The target was a Rieske domain-containing protein from Archaea.

Target sequence, possibly a single domain of the protein: MAWKKVADKGAVAAGKGKAFKVDGKQIAIFNQDGYHAMDDLCVHQDGSIAPGKLEGDIVECPLHFWHYNIKTGELTDYLKEVKLETYPVEARDDGIYIDI

Starting minibinder sequence: SPNFSPRIRRLIRQLKRAMREFYRLQERNRRENGEYMDDTPAQRRVRRRVYRLKRRLEREVPPRDLFFALAQ

Backbone model:
Amino acid sequence: MAWKKVADKGAVAAGKGKAFKVDGKQIAIFNQDGYHAMDDLCVHQDGSIAPGKLEGDIVECPLHFWHYNIKTGELTDYLKEVKLETYPVEARDDGIYIDI
Amino acid sequence: SPNFSPRIRRLIRQLKRAMREFYRLQERNRRENGEYMDDTPAQRRVRRRVYRLKRRLEREVPPRDLFFALAQ
């Protein structure tokens, strides 16, 4: 695992999420009371979570309306043991970094 | 796999169709208005339908069964 720059400062608007590719993985970064990073593909791996509606810590995947906690990666509907991987995030002077 | 009644199967199909319609509307909005757009009135209407169908199914179908039915 290593810190990698994934975006310039300001690339993720407040209250929104955006997907980035990092080492062949698709990663969602959310700007909601700080930065949070998790795997971007919903459990079916057929849709991006990043553009989903974000209210508090909960993002709604727009394809199947699954809900995930952006801090923990936990699916909050139906089967709560399902979880997406999350990654530490740092805002640095030259951009946004994740530890992946 | 659970043996759903014909009525439950129909509700699941209706829910899946509404979800696909929402996705198409979101793609259209993204193309026309940009990546960080708010829902359109059409998206809001379909979202309400999605949630009405979800609530009906959640009253009658165990959560685990509904998860797997919607994951297909």

All structures and binding outcomes described here were predicted by computation, and none was measured.

In our computational screen, the binder substitution F22Y was predicted to leave binding essentially unchanged. In helix 1, F22 had rested against target P62 and F65, whereas tyrosine kept only the F65 contact. Elsewhere, the backbone of binder A71 gained a hydrogen bond to target Q45. The starting design remained the current lead.

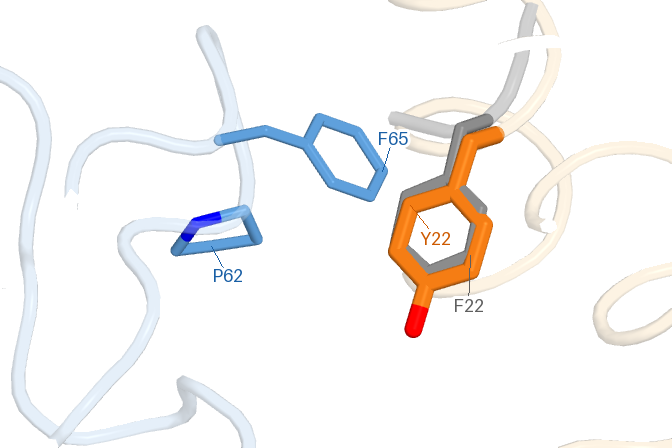
F22Y beside target P62 and F65, with the old side chain gray, the new one orange and target residues blue. Only one of the repeated predictions is pictured each time, with dashes for its possible hydrogen bonds; only those that persist from model to model count as bonds in the text.

For Y36E+A71R, predicted binding was weaker than for the current lead. The binder's loop residue Y36 had hydrogen-bonded to the backbone of target A11 and lain against K16 and K18; glutamate only grazed K16, despite their opposite charges. In helix 3, R71 touched target H44 as alanine had. The lost tyrosine contacts were a plausible cause, though neither substitution was isolated, and both were discarded.

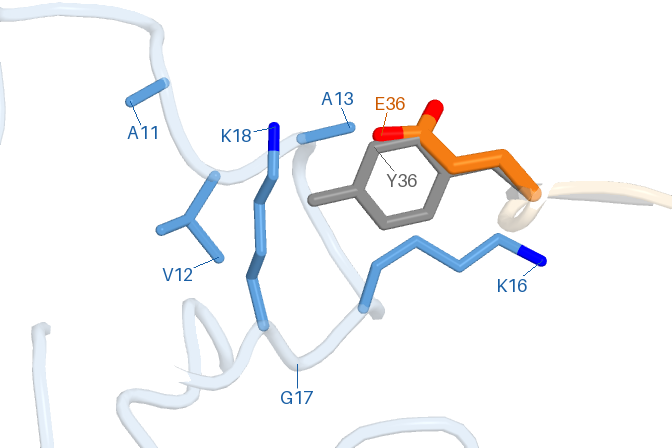
Y36E near target A11, K16 and K18.

M19Q+Y36D, applied to the same binder, yielded a looser predicted interaction and was dropped. In helix 1, Q19 preserved methionine's contacts with target H64 and F65 and added a hydrogen bond to the H64 backbone. Binder D36, however, merely brushed target K16, again suggesting that an acidic side chain could not replace the tyrosine.

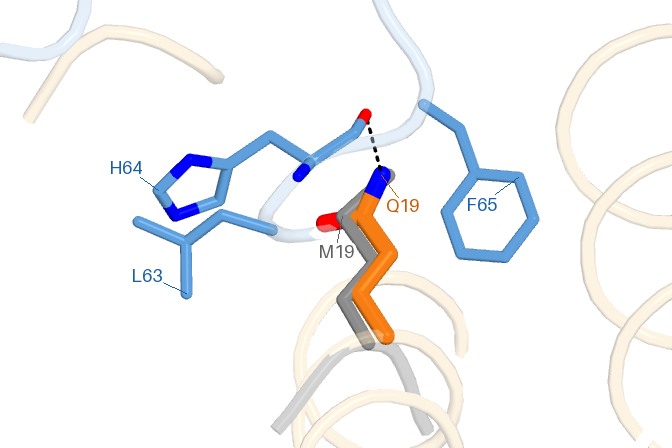
M19Q beside target L63, H64 and F65.

In effect, P63L left predicted binding as it was. Proline and leucine both met target Y78 from helix 3, so either nonpolar residue appeared adequate there. The current lead kept its proline.

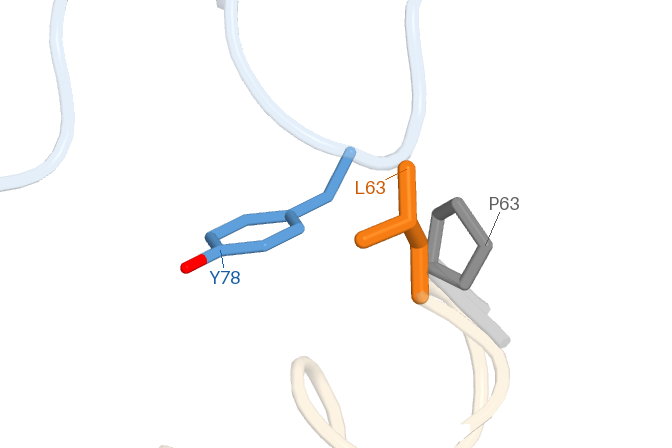
P63L beside target Y78.

In the next step, E27Q+M37A was predicted to strengthen binding, and it became the current lead. Neither position 27 in helix 1 nor position 37 in the loop contacted the target consistently, before or after. New hydrogen bonds nevertheless joined binder Q26 to the backbone of target P51, and the backbone of binder Y36 to target K16. The benefit may have been indirect and could not be assigned to either substitution.

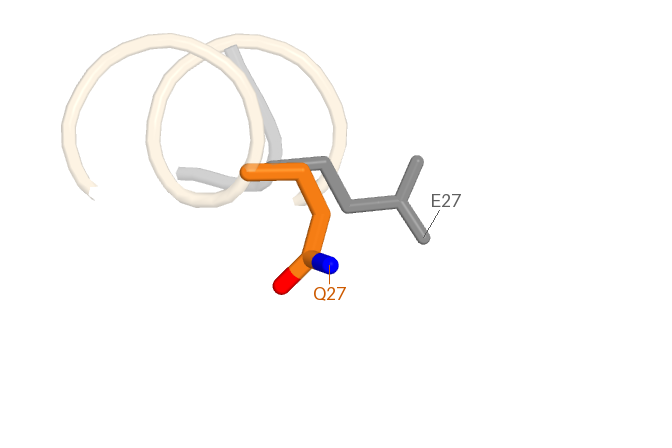
E27Q, with no target residue close enough to be drawn.

With D39E, computed binding improved relative to the current lead, and the substitution was carried forward. The loop aspartate had made no lasting target contact, while the longer glutamate just reached target K53. Charge attraction may have helped, but so slight a contact did not fully explain the gain.

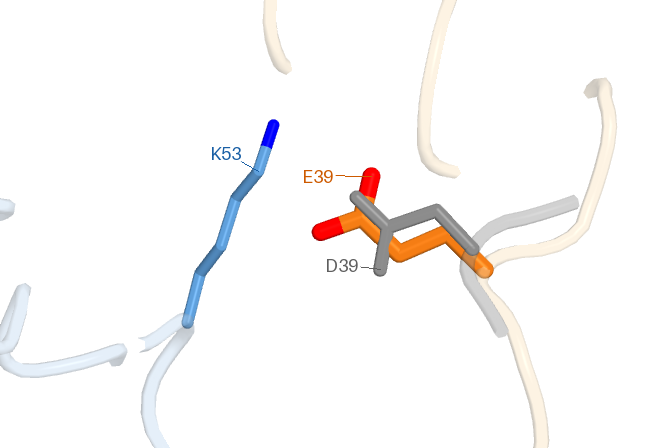
D39E near target K53.

Introducing Y51I+F67L gave a binder predicted to hold the target more loosely, and the pair was rejected. In helix 2, Y51 had hydrogen-bonded to target E60 and H67 and leaned on F65; isoleucine, which has no hydroxyl, kept none of this. In helix 3, L67 retained target W66 and L79 but lost L75 and Y78. Either loss could have mattered.

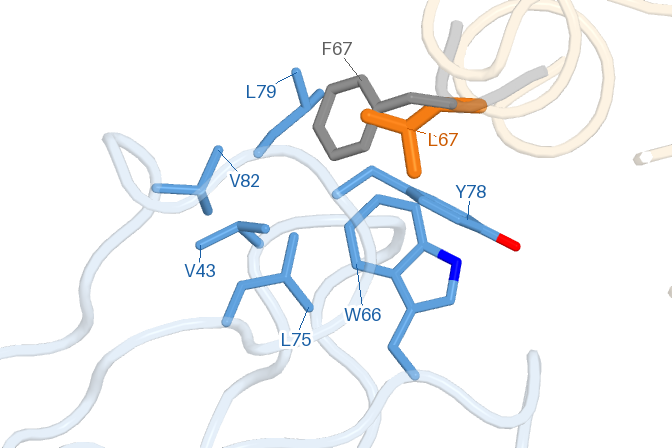
F67L among target W66, L75, Y78 and L79.

F67Y made essentially no difference to predicted binding and was not retained. Tyrosine kept the contacts with target L75, Y78 and L79 and exchanged W66 for H44. This largely hydrophobic patch seemed to accept either aromatic ring.

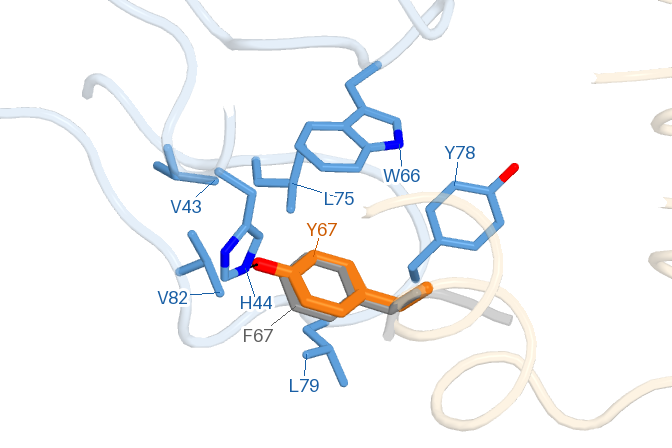
F67Y among target H44, W66, L75, Y78 and L79.

The screen predicted that F22D would weaken binding, so phenylalanine stayed. Aspartate still touched target F65, but a small charged group probably suited that ring less well than phenylalanine or tyrosine did. Binder Q26 and Y36 also lost their hydrogen bonds to the target backbone, although binder E39 gained a salt bridge with target K53.

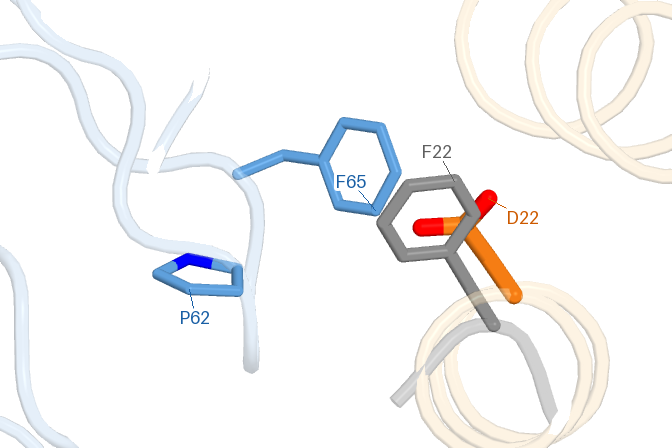
F22D beside target P62 and F65.

For Y36F+R47M, predicted binding fell far below that of the current lead, and the pair was discarded. The binder shifted on the target: F36, lacking the hydroxyl, left target A11, A13 and K16 for target A19, K21 and Q26. In helix 2, M47 gave up arginine's salt bridge with target E60 and moved from F65 to P62. The lost polar interactions may have helped position the binder, but their roles were not separated.

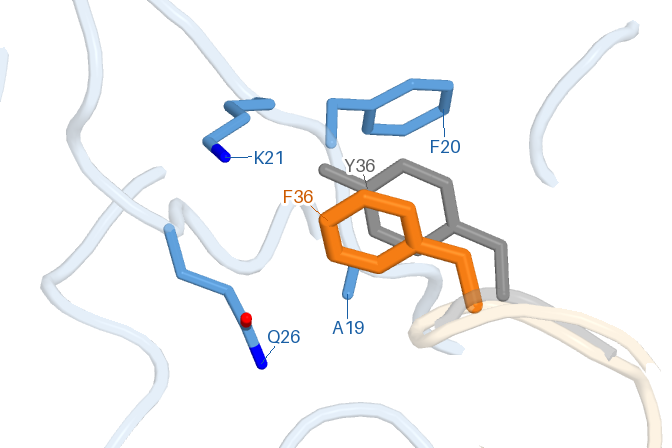
Y36F near target A19, F20, K21 and Q26, with the old binder laid onto the new pose.

Y36K+L70K, applied to the current lead, produced a far looser binder in the prediction and was set aside. K36 kept only the contact with target A13, and its charge may have been unwelcome near target K16 and K18. In helix 3, K70 turned leucine's glancing contacts into closer ones with target W66 and Y78, including a hydrogen bond to Y78, without rescuing the pair.

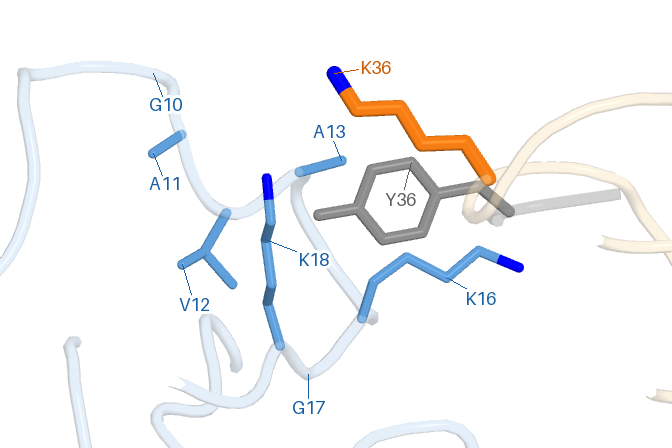
Y36K near target A11, A13, K16 and K18.

The effect of R30K was to reduce predicted binding, so arginine was kept. R30 had reached target P51 from helix 1, whereas lysine found no consistent partner. Binder Q26 also lost its hydrogen bond to target P51, and binder E35 its salt bridge with target K18. Arginine's length and flat guanidinium group apparently offered something that charge alone did not.

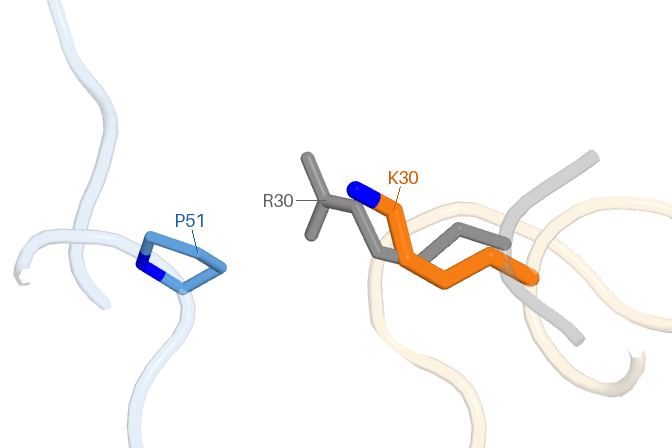
R30K beside target P51.

Y36K+L66N was predicted to weaken binding greatly and was rejected. Binder Y36 had engaged target A11, A13 and K16, and L66 in helix 3 had rested on target Y78. The variant could not be placed reliably on the target, so its contacts could not be interpreted.

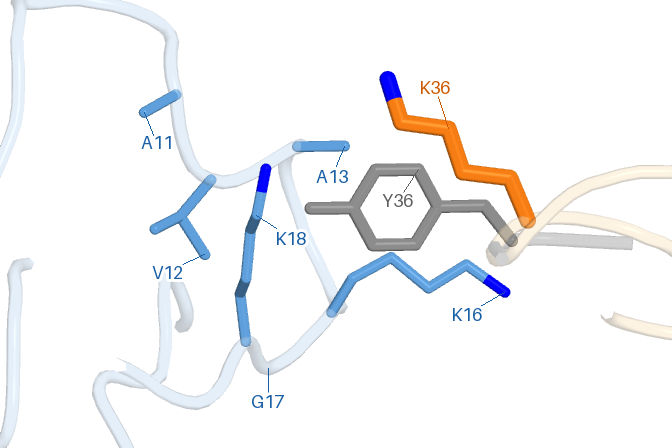
Y36K near target A11, A13, K16 and K18, with the variant laid onto the earlier design's pose.

With Q26F, modelled binding improved, and this variant became the current lead. In helix 1, glutamine had hydrogen-bonded to the backbone of target P51 and touched P62. Phenylalanine gave up that bond but lay against both prolines. Aromatic rings pack well on proline rings, which probably favored the exchange.

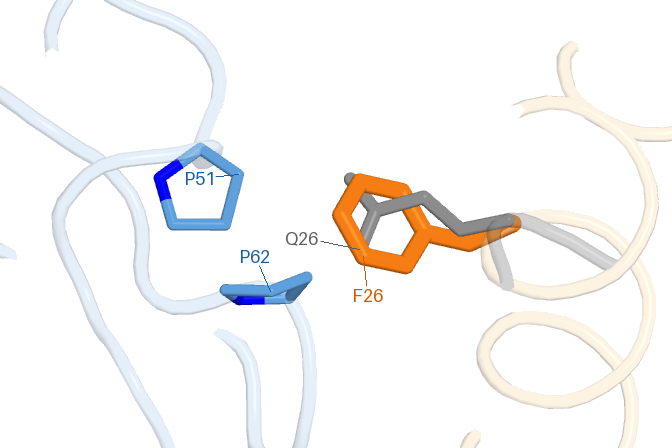
Q26F beside target P51 and P62.

Adding L70M+Q72R yielded a binder predicted to be equivalent to the current lead, and it was not adopted. Near the binder's C terminus, L70 had skimmed target H64 and Y78, and Q72 had lacked a steady partner. M70 and R72 hydrogen-bonded to target H44 and Q45, respectively, but through their own backbones, while binder Y36 lost its bond to target A11.

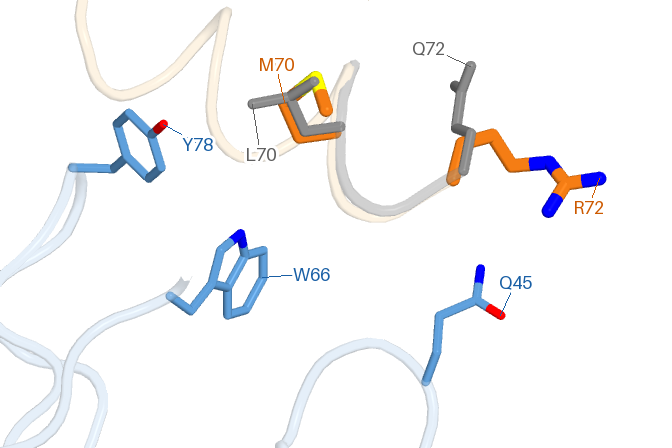
L70M+Q72R near target Q45, W66 and Y78.

On balance, D38E+F68E left expected binding where it stood and was not carried forward. In the loop, E38 turned a marginal contact with target K16 into a salt bridge, while in helix 3, E68 lost the contact with target L79. The effects may have cancelled, or both may have been small.

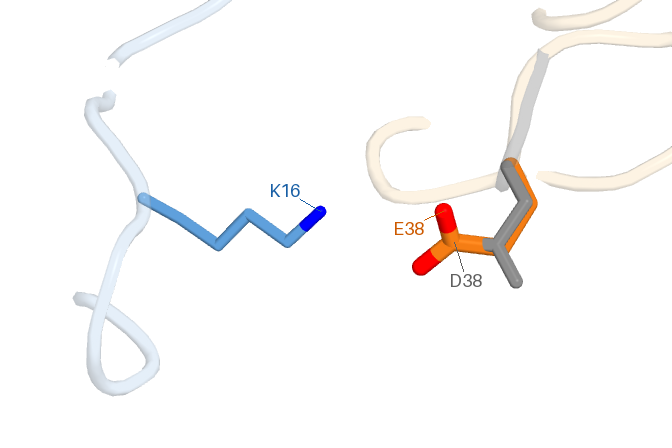
D38E beside target K16.

In the screen, K54N was predicted to leave binding about the same, and lysine stayed. This helix 2 position traded a hydrogen bond to the backbone of target F65 for one to target Y78. Binder Y51 and E58 lost their bonds to target H67 and Y78, respectively; the contacts did not explain why this cost so little.

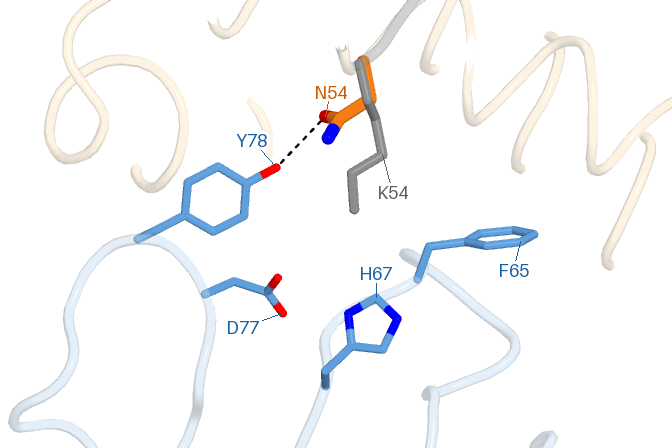
K54N near target F65, H67 and Y78.

F68G likewise left predicted binding as it was and was not adopted. Removing the side chain abolished the contact with target L79, suggesting, in line with F68E, that this ring contributed little.

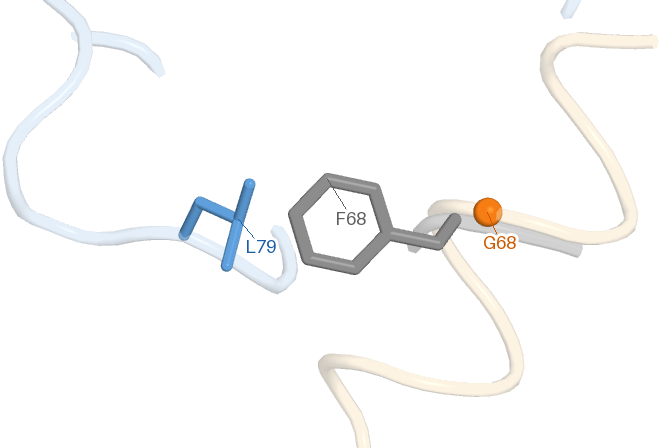
F68G beside target L79.

The best design overall carried Q26F+E27Q+M37A+D39E and was predicted to bind far better than the starting design, with a confidently modelled interface.

Final sequence: SPNFSPRIRRLIRQLKRAMREFYRLFQRNRRENGEYADETPAQRRVRRRVYRLKRRLEREVPPRDLFFALAQ

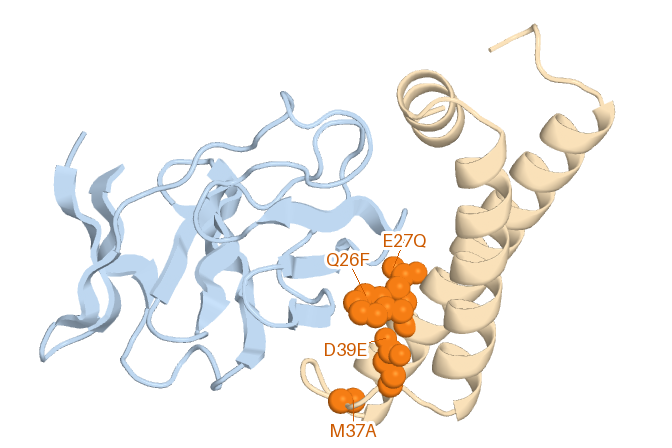
The final complex, with the target pale blue, the binder pale orange and the side chains that differ from the start as orange spheres.

The predictions favored a binder that covered the target's prolines and aromatic residues with large side chains. In helix 1, this meant phenylalanine at 26 against target P51 and P62, arginine at 30 against P51, and an aromatic residue at 22 against F65. In helix 3, either phenylalanine or tyrosine at 67 suited the patch around target L75, Y78 and L79, while positions 63 and 68 tolerated the changes tried. Glutamate at 39 near target K53 was also favored, as was Q27 together with A37.

The predictions further supported keeping binder Y36 against the target loop at A11 and A13, and binder R47 and Y51 as polar partners of target E60, although these positions were changed only in paired substitutions. They argued against aspartate at 22, lysine at 30 and, most consistently, replacing Y36, since every variant lacking that tyrosine was predicted to bind more weakly.